# Shaping an antibody Fv against sirohydrochlorin chelatase

The surface this antibody covered on sirohydrochlorin chelatase from *Leptothrix ochracea* combined a helical face with neighbouring loops. Both offered hydrophobic side chains among charged ones, most of them acidic.

Target sequence: MHGILLFAHGARNPAWANPFHAIAAHMRRCAPAQPVTLAFLELMTPNLADAARELIDAGCQKITVVPLFLGAGGHILNDLPVLVNDLRALYPTIQIEATPAIGQTEAIIHALAETALTLVNTATQPQP

Starting Fv: VH: DVKLQESGGGSVKLGGSLKLSCVVSGFSVSSRDLSWVRQTPEKRLELVAVIKREDGKTYYPDNVKGRFTISRDNAENTLYLQMSSLKSEDTALYYCAREWLSKTRLDYWGQGTSVTVSS VL: DIQLTQSPASLAVSLGQRATISCRASQSVYDDDLDKLHWYQHKPGQPPKLLIKYADFLESGVPARFSGSGSGTDFTLNIHPVEEEDTATYYCQHSLRILFTFGGGTKLEIK

The predicted pose of the binder on its target:
């Protein structure tokens, strides 16, 4: 079984996580047999290790961490490999991998660019 | 498992020198910011040295600056604290500790090694 | 240097009651939308253990009877209900600077 671990930064305001919860919910609807969990670096639960344990307890033998970051700030770019290596040390029989940050993918870059243009055009168009 | 184990403590005379070691396992000594923190006989906790993971820069509070040197050896996976010109106020239980991802809070500590400076 | 003043220096609390420990900073520890103030528990014979980060966020595995509050310069650790195993010295710590400091500690005893 292959688990997906969505990973986001976290913030003090619970509403900050709403879009990330929506992403996870959409994935579960599209692939209901695919275990999907959402974890946070700071200020929200579960953390990465606790979320990984949930997937393993559900029977996952492979976990892919998908970082839900737009930019790859220096801290998160340096921190995620360390956190993934910590997980591998905790669960040496589980295959644990990470993708690039989702915001670095061509599909997301294109979607953001198109959405930004739409928002600007809507805001600047005269109303009758 | 993450482990930090200090050694090298003992009794030393005023003005003497002592080198503490901290062997780490479960992570590379160069992958984390690491600190030496001491507990005084009055039960105060005091930072004495920090080494940063990325650039290896070291930081010391004024009361030990010039007398203490933090260093690491990647091959031995060991953190060191070289202490010299020791004073009676340096008597303490010395911990090595790991910062969580350079956020300046300490997620793992060793058991400590005792240093007694006597006249 | 940022000074952290804890009060009281010691307290004795009956089992099941509330313990309240105060930490005051000499200047604000608020930075980057976070109060850079953390709480540690130090039981004799054990290394210190992180309880609370950023004033009010519990570290994983810490019982819900521990809670933190405050902002800027004034912070509080609450333990309710107090259990026998909570006998320890509690320290606040700021992380605003690379050279971080601790409060003077508060010894909690169960009477």
């Amino acid at each position: 079984m292959h688990g997906i671990l969505l990973f986001a930064h976290g913030a003090r305001n619970p509403a900050w996580a709403n879009p990330f919860h929506a992403i996870a919910a959409h994935m579960r609807r599209c692939a209901p047999a695919q275990p999907v969990t959402l974890a946070f670096l700071e200020l929200m639960t579960p953390n990465l290790a606790d979320a990984a344990r949930e997937l393993i307890d559900a029977g996952c033998q492979k976990i892919t961490v998908v970082p839900l970051f737009l930019g790859a700030g220096g801290h998160i770019l340096n921190d995620l490999p360390v956190l993934v290596n910590d997980l591998r040390a905790l669960y040496p029989t589980i295959q644990i991998e990470a993708t690039p940050a989702i915001g670095q993918t061509e599909a997301i870059i294109h979607a953001l660019a198109e959405t930004a243009l739409t928002l600007v055009n809507t805001a600047t168009q005269p109303q009758p | 498992d993450v482990k930090l184990q200090e050694s090298g403590g003992g009794s030393v005379k005023l003005g003497g020198s002592l080198k503490l070691s901290c062997v780490v396992s479960g992570f590379s000594v160069s992958s984390r910011d690491l600190s030496w923190v001491r507990q005084t006989p009055e039960k105060r906790l005091e930072l004495v040295a920090v080494i940063k993971r990325e650039d290896g820069k070291t930081y010391y509070p004024d009361n030990v600056k010039g007398r203490f040197t933090i260093s690491r050896d990647n091959a031995e996976n060991t953190l060191y604290l070289q202490m010299s010109s020791l004073k009676s106020e340096d008597t303490a239980l010395y911990y090595c500790a790991r910062e969580w991802l350079s956020k300046t809070r300490l997620d793992y500590w060793g058991q400590g090694t005792s240093v007694t400076v006597s006249s | 240097d940022i000074q952290l003043t804890q009060s009281p220096a010691s307290l004795a609390v009956s089992l099941g009651q509330r313990a309240t420990i105060s930490c005051r900073a000499s200047q604000s520890v608020y930075d980057d939308d976070l109060d850079k103030l953390h709480w540690y528990q130090h039981k004799p014979g054990q290394p210190p253990k992180l309880l609370i980060k950023y004033a009010d966020f519990l570290e994983s595995g810490v019982p819900a009877r521990f809670s933190g509050s405050g902002s800027g310069t004034d912070f509080t650790l609450n333990i309710h209900p107090v259990e026998e195993e909570d006998t320890a010295t509690y320290y606040c710590q700021h992380s605003l600077r690379i050279l971080f400091t601790f409060g003077g500690g508060t010894k909690l005893e169960i009477k």

All structures and binding outcomes here were predicted from models of the complex, and none was measured. Numbering runs sequentially along each chain rather than following an antibody scheme. Antibody residues are marked heavy or light, and the rest belong to the target.

At the start, heavy Arg32, Arg53, Glu54 and Leu101 lay against the target's helical face, from Asn78 to Asp86. Heavy Trp100 and Arg105 joined the light chain around the loop containing Glu42, while CDR-L2 also reached Arg12 and Asp50. Each step mutated the parent, meaning the best design so far.

## 1. Heavy L101W

Heavy L101W, in CDR-H3, was predicted to be tolerated, but offered no gain and was not kept. The indole covered Asp79, Val82 and Leu83, as leucine had. Nearby heavy residues gained packing against Val82 and Asn78, while heavy Arg32 lost its salt bridge to Asp86 and light Phe57 left Met44. These shifts may have cancelled out.

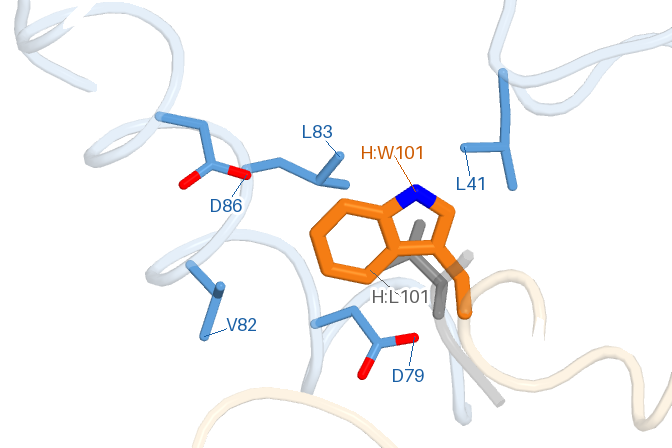
Heavy L101W beside Asp79, Val82 and Leu83, with the old side chain gray, the new one orange and target residues blue. Throughout, dashed lines are the polar contacts of just the one model drawn; some don't hold up in repeat predictions, and the text doesn't count them.

## 2. Light D56Y

Predicted affinity decreased with light D56Y in CDR-L2, so the parent stayed. Aspartate had formed a salt bridge with Arg12, which the neutral tyrosine only grazed. Light Tyr54 also lost its backbone hydrogen bond to Arg12 and its packing against Glu42, suggesting that the charge pair helped seat the loop.

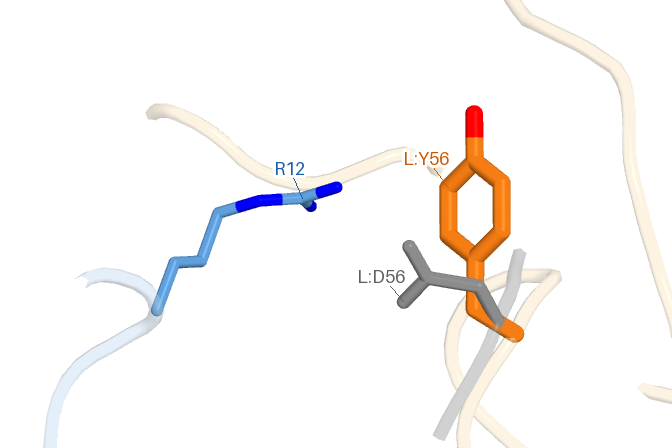
Light D56Y beside target Arg12.

## 3. Light Y54R, D56P and F57I

Together, light Y54R, D56P and F57I were predicted to be severely damaging and were discarded. The original CDR-L2 residues had engaged Arg12, Glu42, Leu43 and Met44, but the mutant could not be placed reliably on the target. Losing aromatic surface, losing the acid or constraining the backbone with proline could each have contributed.

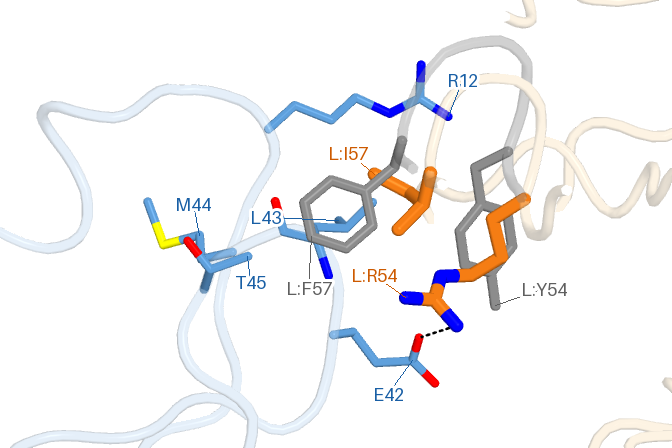
Light Y54R and F57I near target Arg12, Glu42, Leu43 and Met44.

## 4. Heavy R32M

Heavy R32M in CDR-H1 left predicted affinity essentially unchanged, and the parent was retained. Arginine had paired with Asp86, whereas methionine rested against Val82. Heavy Arg98 took over the salt bridge, which probably compensated for the missing charge.

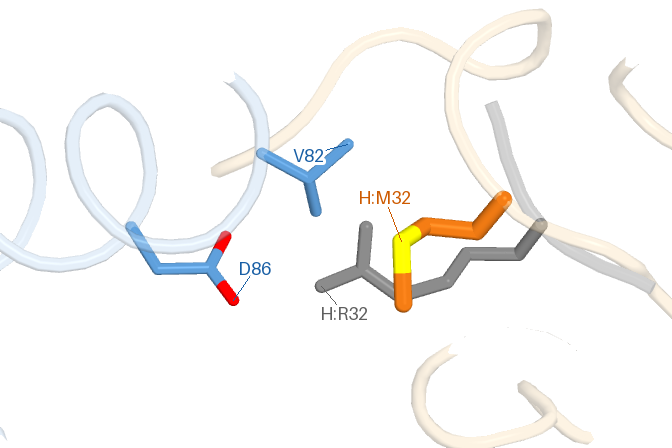
Heavy R32M with target Val82 and Asp86.

## 5. Heavy R105T, light L34G and Y54F

Combining heavy R105T with light L34G and Y54F decreased predicted affinity sharply, and the set was dropped. In the parent, heavy Arg105 had made a salt bridge to Glu42, light Tyr54 had hydrogen-bonded to it, and light Leu34 in CDR-L1 had leaned on Leu43. The mutations removed the groups responsible, but with no dependable model of the new complex, their separate effects remained unclear.

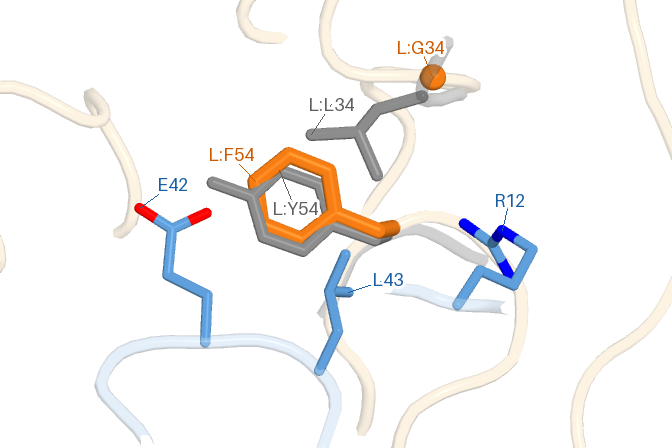
Light Y54F and L34G around target Arg12, Glu42 and Leu43.

## 6. Heavy G26T and S31M

The CDR-H1 pair heavy G26T and S31M was predicted to be advantageous and became the parent. Serine had only brushed Val82, while the longer methionine lay against both Val82 and Asn85. Threonine lightly touched Asn85 and Ala89, where glycine had made no lasting contact, and heavy Arg98 gained a salt bridge to Asp86. Broader coverage of the helix plausibly helped, though neither mutation was tested alone.

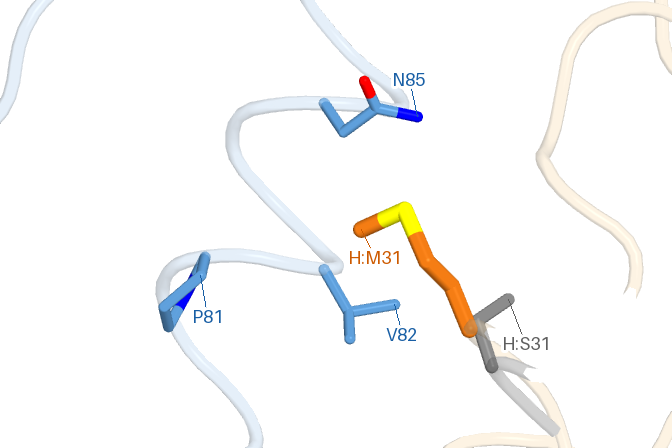
Heavy S31M beside target Pro81, Val82 and Asn85.

## 7. Heavy E54K

The charge reversal heavy E54K in CDR-H2 was predicted to be tolerated, without displacing the parent. Glutamate had hydrogen-bonded to Asn78, and lysine found no stable partner. That bond apparently contributed little, as often happens when water can substitute.

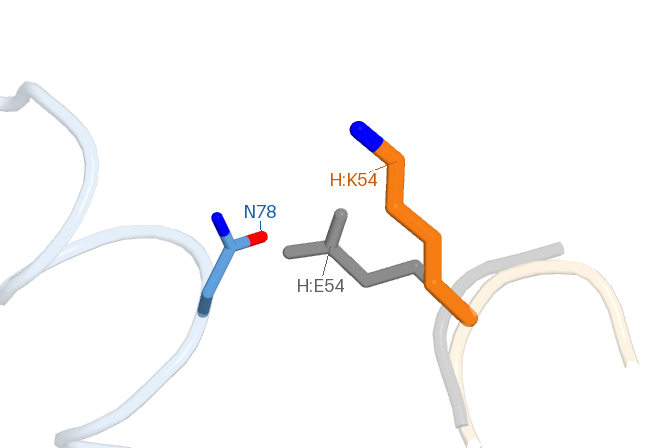
Heavy E54K near target Asn78.

## 8. Heavy M31Y and light Y54I

Heavy M31Y with light Y54I was predicted to be damaging, and neither went forward. The new tyrosine merely skimmed Val82 and Asn85, where methionine had fitted closely, and heavy Arg98 lost its bridge to Asp86. Light Ile54 still met Leu43 and made a backbone hydrogen bond to Arg12, but lacked tyrosine's packing and hydrogen bond with Glu42. Either site could have caused the decline.

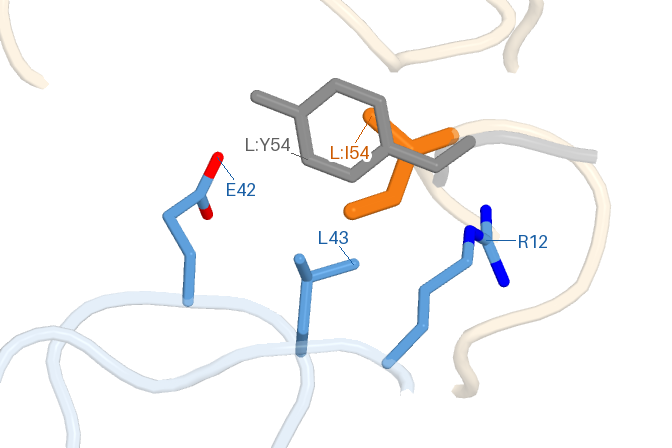
Light Y54I with target Arg12, Glu42 and Leu43.

## 9. Heavy R32N and W100F, light F57I

With heavy R32N, heavy W100F and light F57I, predicted affinity increased, and all were carried forward. Heavy Phe100 kept tryptophan's contact with Leu41 but exchanged Glu42 for Leu83, and light Ile57 stayed against Leu43. Heavy Asn32 gave up the Asp86 salt bridge and most of its contact with Val82, while heavy Met31 lost its packing on the helix. The smaller ring may have fitted better among the target's leucines, but the contacts did not clearly explain the gain.

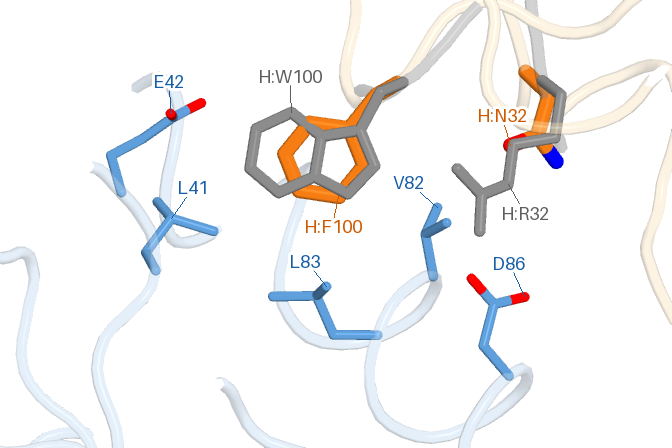
Heavy W100F and R32N with target Leu41, Glu42, Val82, Leu83 and Asp86.

## 10. Heavy T104N

Heavy T104N in CDR-H3 increased predicted affinity and gave a new parent. Neither threonine nor asparagine made steady contact with the target. However, heavy Phe100 shifted from Leu83 to Glu42, and light Lys53, a framework residue, settled against Glu42 and hydrogen-bonded to its backbone. The effect was probably indirect, perhaps through the shape of CDR-H3.

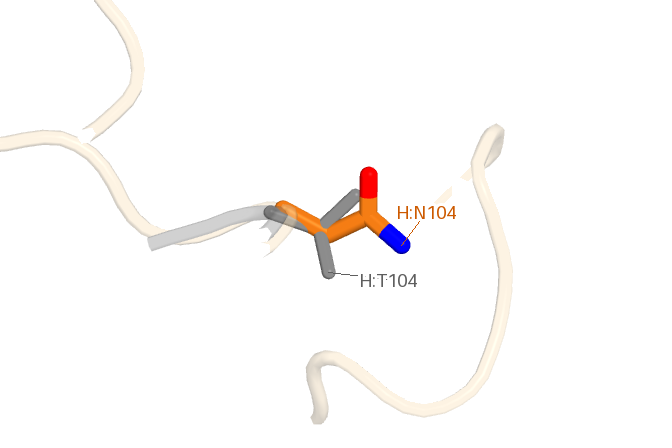
Heavy T104N, with no target residue near enough to be drawn.

## 11. Heavy R53Y, L101G and Y108W

Heavy R53Y, L101G and Y108W brought a large decrease in predicted affinity and were rejected. Heavy Tyr53 hydrogen-bonded to Asn78 but could not replace arginine's salt bridge to Asp79. Leucine had spanned Leu41, Asp79, Val82 and Leu83, whereas glycine scarcely reached Asp79. Heavy Phe100 moved onto the vacated patch, and it, heavy Lys103 and light Lys53 all lost interactions with Glu42. Closer contact between heavy Trp108 and Asp86 evidently did not compensate.

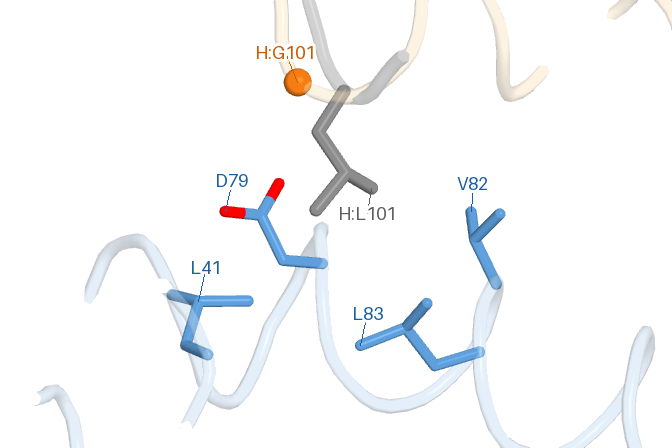
Heavy L101G facing target Leu41, Asp79, Val82 and Leu83.

## 12. Heavy L101Y

On its own, heavy L101Y was predicted to be strongly damaging, leaving the parent in place. Tyrosine kept leucine's partners and added a hydrogen bond to Asp86, but heavy Lys103 lost its salt bridge to Glu42. Size alone was an unconvincing explanation, since tryptophan had been tolerated, albeit in an earlier parent. Accommodating the hydroxyl may have shifted CDR-H3 at the expense of that bridge.

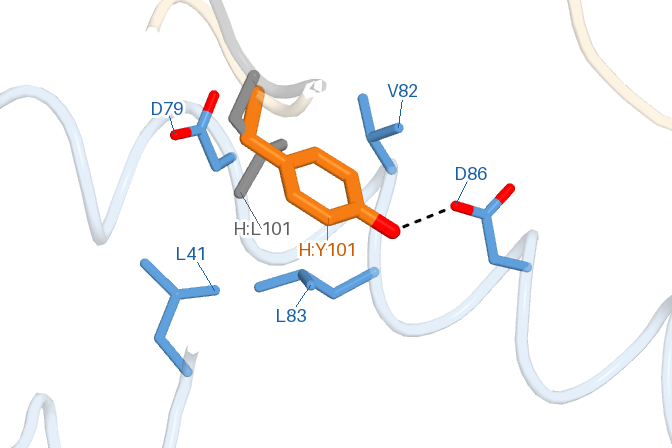
Heavy L101Y with target Leu41, Asp79, Val82, Leu83 and Asp86.

## 13. Heavy T26G and F100W, light I57F

Restoring starting residues through heavy T26G, heavy F100W and light I57F decreased predicted affinity, so the parent stood. Each position kept its contacts, light Phe57 added Met44, and heavy Asp1 gained a backbone hydrogen bond with Ala89. Meanwhile, heavy Leu101 left Leu41, and Glu42 lost both its bridge to heavy Lys103 and its backbone bond to light Lys53. The larger aromatics or the flexible glycine may have disturbed these neighbours.

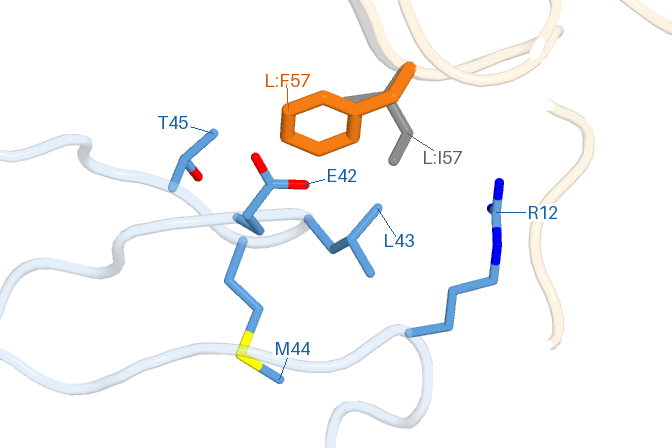
Light I57F near target Arg12, Glu42, Leu43 and Met44.

## 14. Heavy R98K

Heavy R98K, at the base of CDR-H3, was predicted to be damaging and was not adopted. Lysine preserved the salt bridge to Asp86. Although some packing was gained along the helix, heavy Thr26 lost its backbone hydrogen bond to Asn85, and packing was lost at Asn78 and Glu42. Arginine's broad guanidinium group may have set a geometry that charge alone could not reproduce.

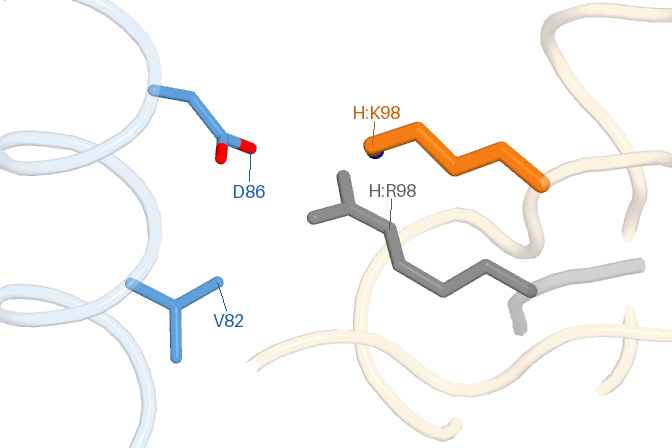
Heavy R98K beside target Val82 and Asp86.

## The resulting design

The best design came from step 10 and carried heavy G26T, S31M, R32N, W100F and T104N, plus light F57I. Its predicted binding was far better than that of the starting Fv, and its interface was modelled with confidence.

Final Fv: VH: DVKLQESGGGSVKLGGSLKLSCVVSTFSVSMNDLSWVRQTPEKRLELVAVIKREDGKTYYPDNVKGRFTISRDNAENTLYLQMSSLKSEDTALYYCAREFLSKNRLDYWGQGTSVTVSS VL: DIQLTQSPASLAVSLGQRATISCRASQSVYDDDLDKLHWYQHKPGQPPKLLIKYADILESGVPARFSGSGSGTDFTLNIHPVEEEDTATYYCQHSLRILFTFGGGTKLEIK

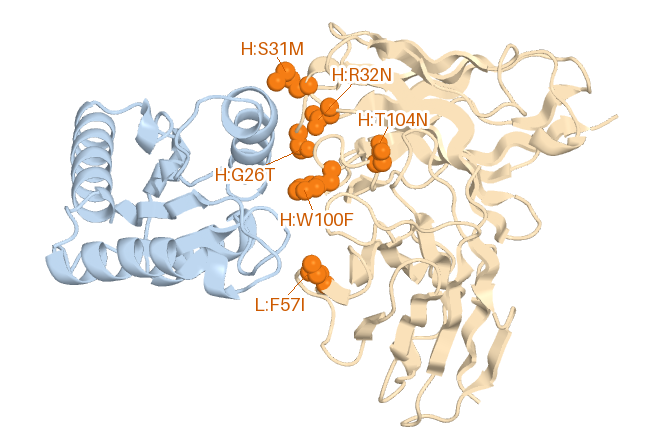
The whole final complex, with the target pale blue, the antibody pale orange and side chains that differ from the start as orange spheres.

## What this target wants from a binder

The predictions favored a hydrophobic centre, with heavy Leu101 spanning Leu41, Val82 and Leu83 and heavy Phe100 alongside. Around it they favored complementary charges: heavy Arg53 for Asp79, arginine rather than lysine at heavy 98 for Asp86, and light Asp56 for Arg12. Glu42 was best surrounded by heavy Lys103 and Arg105 and light Lys53 and Tyr54, with light Leu34 and Ile57 covering Leu43. Several of these preferences rested on grouped mutations or modelled contacts alone.

Heavy positions 32 and 54 were more forgiving, and asparagine at heavy 104 helped without steady target contact. The models argued against tyrosine at heavy 101 or light 56, and against combinations that emptied the hydrophobic centre or stripped partners from Glu42, even when new contacts appeared elsewhere.